Target, a HutD family protein: MQALPVVRYADLSAQPWKNGKGVSRTVLSDSDARGAWSWKVSVAEISQAQPYSQYPGIQRIQVALGPGEIDLNIGGQAHRLHAGEQVAFAGEDEVSVAPLGTGFLALNLMFVGEKWEAKVSTIGAASLRATSGEGKILVAQDEYCRADGEPLARLDALIVPAESQVTTAGHFYLVAFTPLAKVSDSEA

Starting design, a 67-residue minibinder: MFILFEIFDALADFIKNSPDDFDENGVYDFKGYRFRRLKDGDSYEIYRLDDDGDEIELAKIKFIKRR

This is the structural model for those sequences.
């Protein structure tokens, strides 16, 4: 039997934002030796209304984790997200947010859109396999989640490397991404 | 096409190749990644290495047990 790696939410380092209006915890990224990355999975605690920084060339998917709701304005269009709902936007978009309560958390997937195709979905009890050429991370929605019979805490992230499989119970966010094929991509 | 799941590939290699291959300092290196075994015996820090061998911490992991 093959054990799978878990990034424990409780072990993540909190990184306060320069503006003091939130905290980020990086779950996993592909940072190179100089600290540059082309994808990053993180959990943000958003404490106050604020504009987001712009990241040209970066695509973003944000999942509301609660508690409570968050309002986003993306390019002048209003969105209200309840827990479990998500929105995608370009990093160069003008975005502002306002949490409607305290302690609001968001799951963020940020990625270079020219390099990656990515999505976040939900899954329940399942048998799941990763193959070469895909990245899969399972984020536990609550403390009732299990992987191969072992309990996970809320927001623990199970990493599913190539050629691995897992059987889950409970509900997860599935973060999945694949590299875009450079030779066969549509340069259109 | 990039086969650029380097951290996922490093984790797959680490899982496949028993922790008994750690060196005397509790370190296992694979393709520019370093795994350092922590004192609790089932947690590891993962680093990306630069060309000078300097470490950039990427993650701390713990393996789930199987019966």
């Amino acid at each position: 039997m093959q054990a799978l790696p878990v990034v424990r939410y409780a072990d993540l380092s909190a990184q306060p934002w320069k503006n003091g209006k939130g905290v980020s915890r990086t779950v996993l990224s592909d940072s190179d030796a100089r600290g540059a990355w082309s994808w990053k999975v993180s959990v943000a605690e958003i404490s106050q209304a604020q504009p987001y920084s712009q990241y040209p060339g970066i695509q973003r998917i944000q999942v509301a984790l609660g508690p409570g709701e968050i309002d986003l304005n993306i390019g002048g269009q209003a969105h209200r997200l309840h827990a479990g709902e998500q929105v995608a936007f370009a990093g160069e978009d003008e975005v502002s947010v306002a949490p409607l309560g305290t302690g609001f958390l968001a799951l963020n997937l940020m990625f270079v859109g020219e390099k990656w195709e990515a999505k976040v979905s939900t899954i329940g009890a399942a048998s799941l396999r990763a193959t070469s050429g895909e990245g899969k991370i399972l984020v536990a929605q609550d403390e009732y989640c299990r992987a191969d019979g072992e309990p996970l805490a809320r927001l623990d992230a199970l990493i599913v490397p190539a050629e691995s499989q897992v059987t889950t119970a409970g509900h997860f966010y599935l973060v999945a991404f694949t590299p875009l094929a450079k030779v066969s991509d549509s340069e259109a | 096409m990039f086969i650029l799941f380097e951290i996922f590939d490093a984790l797959a290699d680490f899982i496949k190749n028993s922790p008994d291959d750690f060196d005397e300092n509790g370190v296992y290196d694979f393709k520019g990644y370093r795994f350092r075994r922590l004192k609790d015996g089932d947690s590891y820090e993962i680093y990306r290495l630069d060309d000078d061998g300097d470490e950039i911490e990427l993650a701390k992991i713990k393996f789930i047990k199987r019966r």

The site has two main parts. The binder's fourth strand pairs with the target's N-terminal strand through backbone hydrogen bonds, binder K62 to target V6 and binder I64 to target L4. Alongside, binder helix residues I7, F8, L11 and I15 cover a largely hydrophobic target surface that includes P5, W39, I137, I159 and P161. All structures and binding effects here, however believable, are computed rather than measured.

## Variant 1

What do the binder replacements M1I, L11H and I15L do together?

Predicted affinity decreases sharply, so the starting design stays. The binder shifts: position 11 loses target P5, I159 and P161, position 15 loses Q2 and P161, and the N-terminal I1 settles against target D30 and W116. Polar histidine probably suits the hydrophobic patch poorly, though its effect is not isolated.

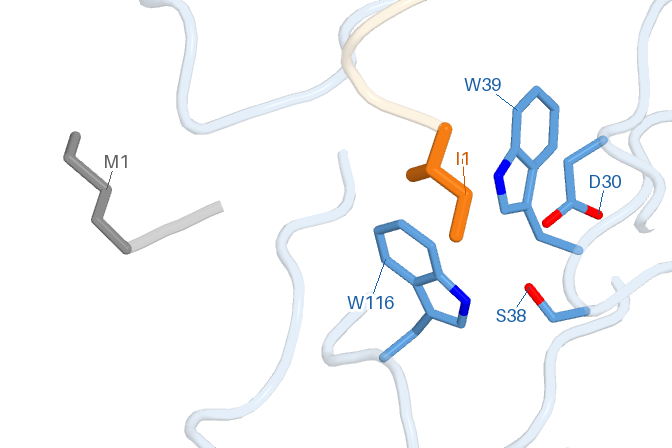
M1I near target D30, W39 and W116, with the old binder laid onto the new pose (old side chain gray, new orange, target residues blue). These views use one predicted model apiece and draw its polar contacts as dashes; the text counts only contacts that most of the models share.

## Variant 2

How does E57F, in the fourth strand, fare?

Predicted affinity increases, and E57F is carried forward. Neither side chain keeps contact with the target. Elsewhere, binder I61 loses target V6, and binder K62 is no longer near the like-charged target R8. Less repulsion might help, but nothing at position 57 explains the gain.

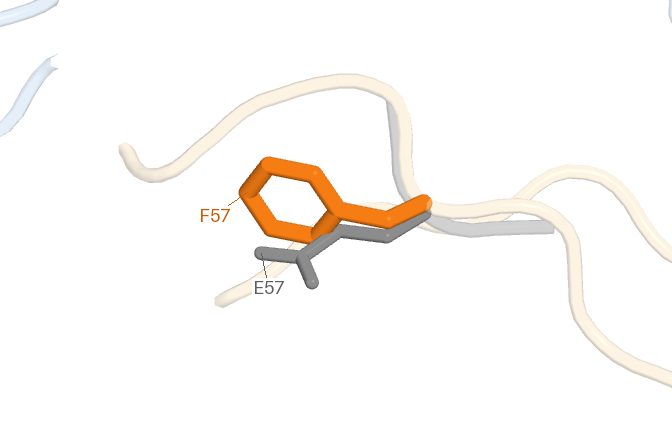
E57F, with no target residue near enough to draw.

## Variant 3

What follows from pairing A12E in the helix with F63Y in the fourth strand?

Predicted affinity decreases, and both are dropped. Binder Y63 lies against target A3, L4 and P5, as phenylalanine does. Binder E12, like alanine, grazes target P161 and A162, and also approaches E163. Either neighboring negative charges or a hydroxyl beside nonpolar residues could be responsible.

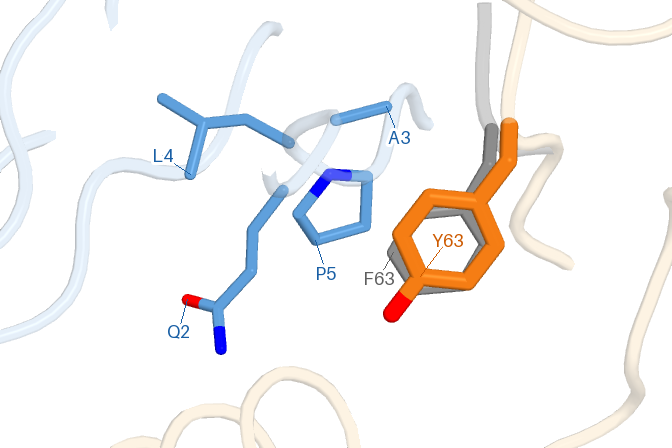
F63Y beside target Q2, A3, L4 and P5.

## Variant 4

Does D54N, which removes a fourth-strand charge, matter?

Predicted affinity stays about the same, and aspartate remains. Neither residue steadily touches the target, which may explain the indifference.

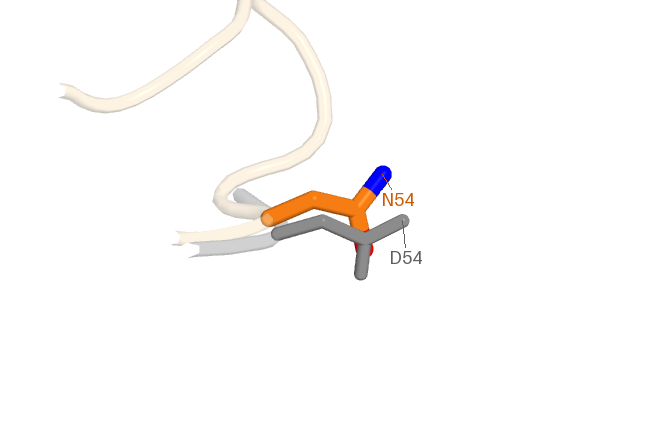
D54N, with no target residue in drawing range.

## Variant 5

What does D50F do in the third strand?

It leaves predicted affinity essentially unchanged and is not kept. The ring extends contact from target A33 to R34 and G35, while binder K62 again sits near target R8. Covering more of this target loop brings no evident net benefit.

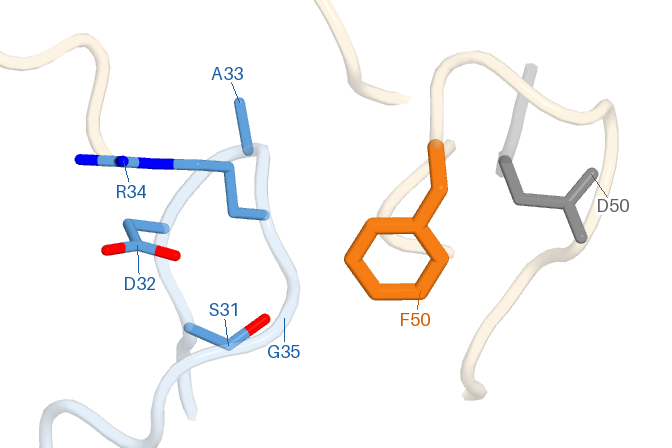
D50F beside the target stretch from S31 to G35.

## Variant 6

How does the helix replacement A12L compare with the best design so far?

Predicted affinity hardly moves, so alanine stays. Leucine turns a glancing contact with target P161 into steady packing, and binder F8 adds target K136 and V160. There appears to be room for leucine, but little reward.

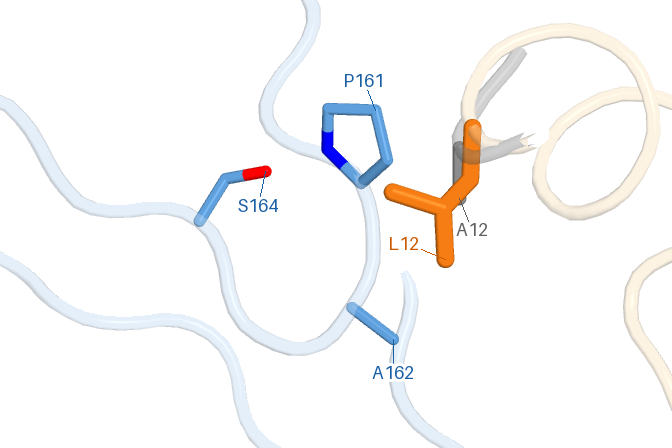
A12L near target P161, A162 and S164.

## Variant 7

What about A12I together with A59S in the fourth strand?

The pair decreases predicted affinity and is set aside. Binder I12 rests on target P161 and A162, which alanine only brushes. Binder S59 hydrogen-bonds to the backbone of target V27, whereas A59 lightly touches V7, V27 and L28. That bond may not repay removing a hydroxyl from water, or β-branched isoleucine may suit the helix less well.

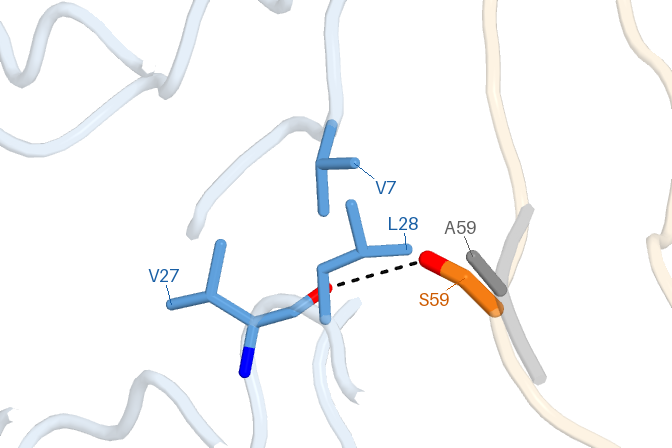
A59S beside target V7, V27 and L28.

## Variant 8

What happens when F5A, L11H and R66Q are combined?

Predicted affinity decreases greatly, and none is kept. The variant cannot be placed reliably, so its contacts are unknown. In the best design so far, binder L11 meets target I159 and P161, binder loop residue R66 meets target D148, and binder loop residue F5 has no lasting contact. L11H is common to this loss and variant 1, which suggests, without proving, that position 11 needs a nonpolar side chain.

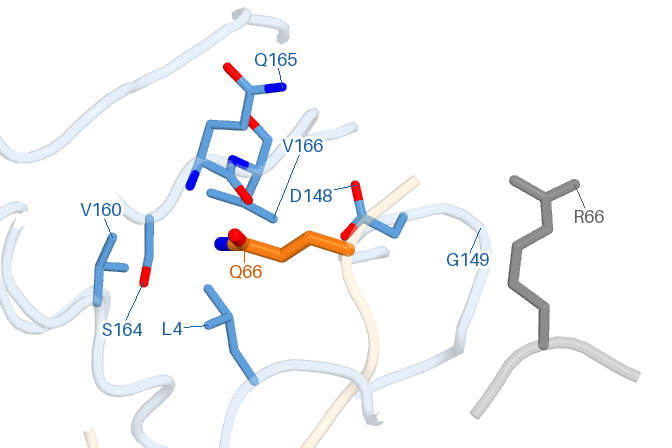
R66Q near target L4, D148 and G149, with the variant laid onto the earlier design's pose.

## Variant 9

What is the effect of S18P in a loop plus F63M in the fourth strand?

Together they increase predicted affinity, and both join E57F. Flexible, nonpolar methionine covers the same target residues as phenylalanine: A3, L4 and P5. Binder position 18 has no steady contact before or after. Proline might stiffen its loop, but the contacts do not reveal which replacement helps.

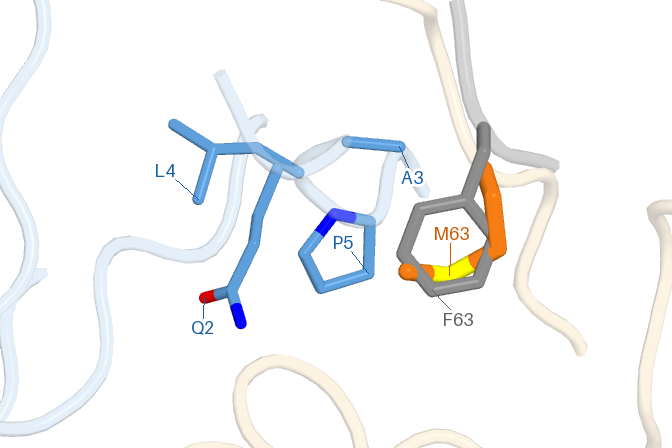
F63M beside target Q2, A3, L4 and P5.

## Variant 10

Does I64V, a shorter side chain in the fourth strand, make a difference?

Predicted affinity is much the same, and isoleucine is retained. Valine keeps the backbone bond to target L4 and packing against V6 and E150, but gives up packing against L4 and L158. Some helix contacts also rearrange. Strand pairing may matter more here than one methyl group.

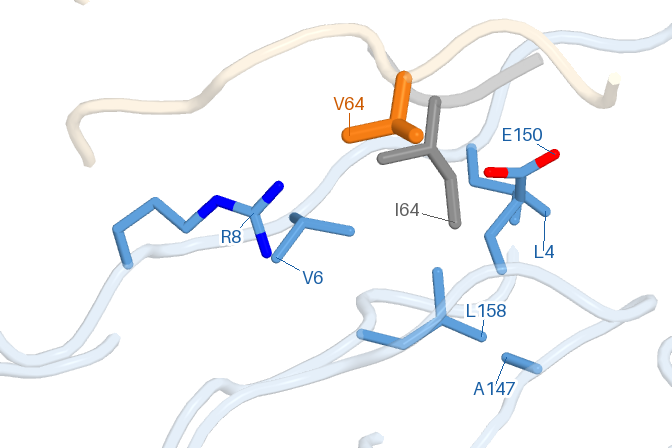
I64V among target L4, V6, E150 and L158.

## Variant 11

How do E6T, I56A and the reversal M63F perform together?

Predicted affinity increases, making this the best design so far. Binder loop position 6 loses target W116. In the fourth strand, position 56 trades target S31 and G35 for D32, and position 63 keeps target A3 and P5 but loses L4.

Elsewhere, binder F8 gains a backbone hydrogen bond with target A162, binder R48 replaces I7 in bonding to the backbone of target D30, and binder L11 exchanges target P161 for P5. This adjusted fit may underlie the gain, but no single replacement can be credited.

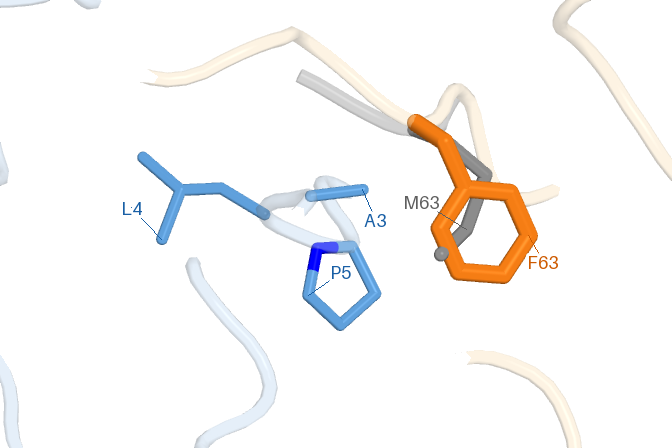
M63F beside target A3, L4 and P5.

## Variant 12

What comes of D52E in a binder loop?

There is no appreciable change in predicted affinity, and it is not adopted. The charge is conserved and neither side chain holds onto the target, although binder I61 picks up target V7.

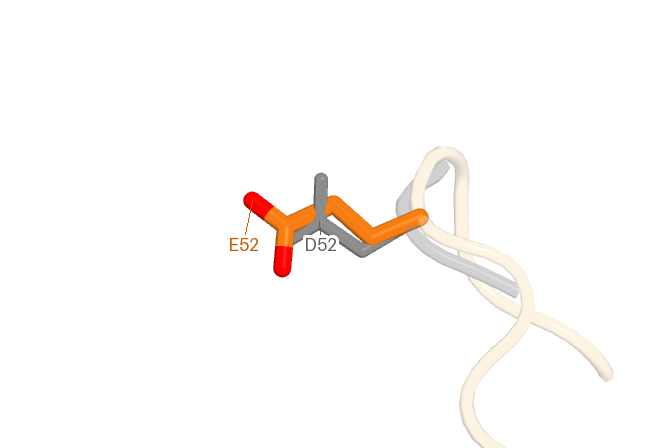
D52E, with no target residue close enough to show.

## Variant 13

How does the design respond to R48S in the third strand with L58R and I61R in the fourth?

Predicted affinity decreases steeply, and all three are discarded. No dependable bound arrangement emerges. Beforehand, binder R48 bonds to the backbone of target D30, L58 lies against target D30 and S31, and I61 against target P5. Losing that bond and putting long, charged arginines in place of nonpolar packing are both plausible causes.

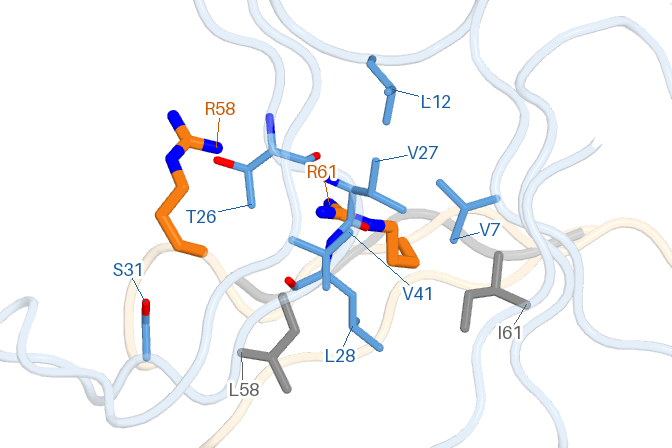
I61R and L58R near target V7, V27, L28 and S31, with the variant laid onto the earlier design's pose.

## Variant 14

What do I7V in the helix and I64V and K65P in the fourth strand add up to?

Predicted affinity holds roughly level, and the set is not kept. Binder V7 still meets target W39, and V64 preserves isoleucine's contacts, including the backbone bond to target L4. Binder P65 sits against target E150, which lysine only skims. The valines appear to be adequate nonpolar substitutes.

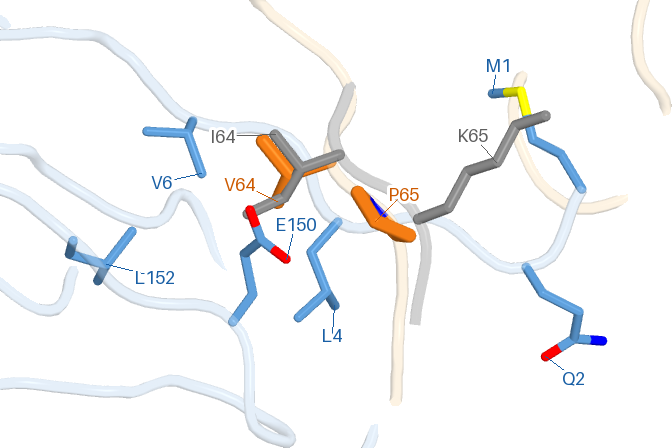
I64V and K65P near target Q2, L4, V6 and E150.

## Variant 15

Does E55S in the fourth strand shift the result?

Predicted affinity barely changes, so glutamate stays. Both side chains only brush target A33, suggesting a peripheral position, though neighboring binder A56 gains target S31.

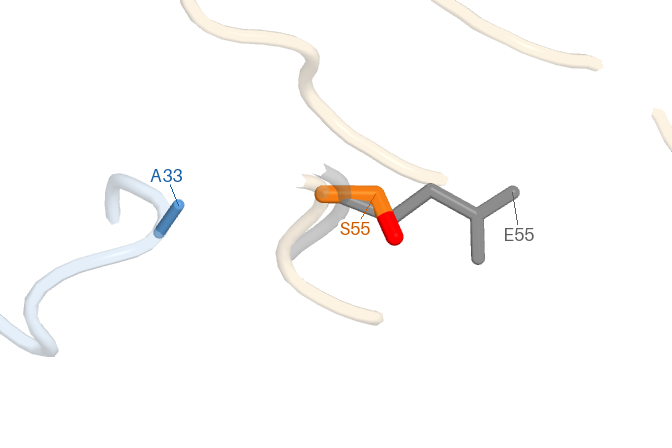
E55S near target A33.

## Variant 16

What results from K31E in a loop with L49I in the third strand?

Predicted affinity is again similar, and neither is adopted. Binder position 31 makes no steady contact with either charge, and position 49 goes from none to grazing target A33. Nearby contacts along target D30 to A33 reshuffle without evident benefit.

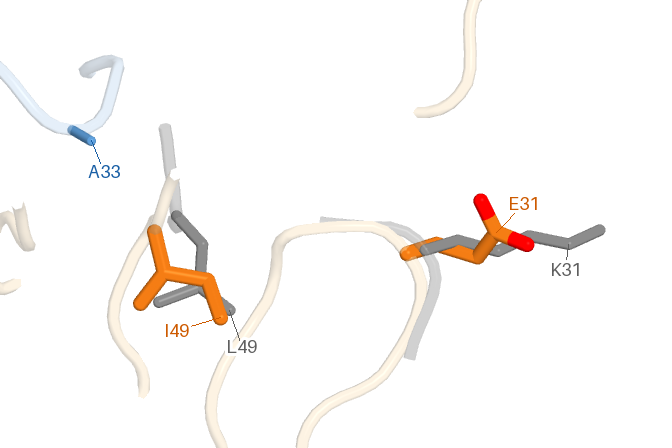
L49I and K31E, with target A33.

## What the target wants

The overall best design is variant 11: MFILFTIFDALADFIKNPPDDFDENGVYDFKGYRFRRLKDGDSYEIYRLDDDGDEAFLAKIKFIKRR

It carries E6T, S18P, I56A and E57F. Its predicted affinity is far higher than the starting design's, and its interface is modelled with confidence.

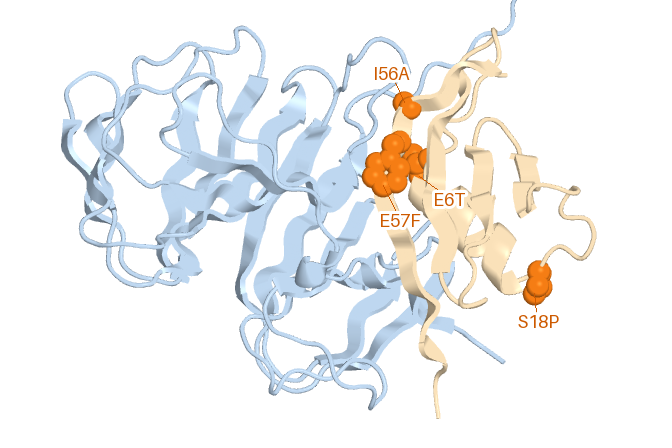
The final complex, with the target pale blue, the binder pale orange and side chains that differ from the start as orange spheres.

The predictions favor a binder strand that pairs with target V6 and L4 through the backbones of positions 62 and 64, with nonpolar side chains at 61, 63 and 64. Phenylalanine and methionine both appear at 63 in improved designs, and valine is tolerated at 64. They also favor a hydrophobic helix face: isoleucine or valine at 7 on target W39, F8 among target W39, I137, I159 and F177, and L11 and I15 around target P5, I159 and P161. Alanine suffices at binder position 12.

Around this core, binder R48 bonds to the backbone of target D30, and binder K60 and R66 form salt bridges with target D11 and D148, though none is tested alone.

The predictions disfavor combinations that put polar or charged groups at binder positions 11, 12, 58, 59, 61 or 63, although individual blame remains uncertain. Simply enlarging peripheral contacts, as with leucine at 12 or phenylalanine at 50, brings no predicted gain.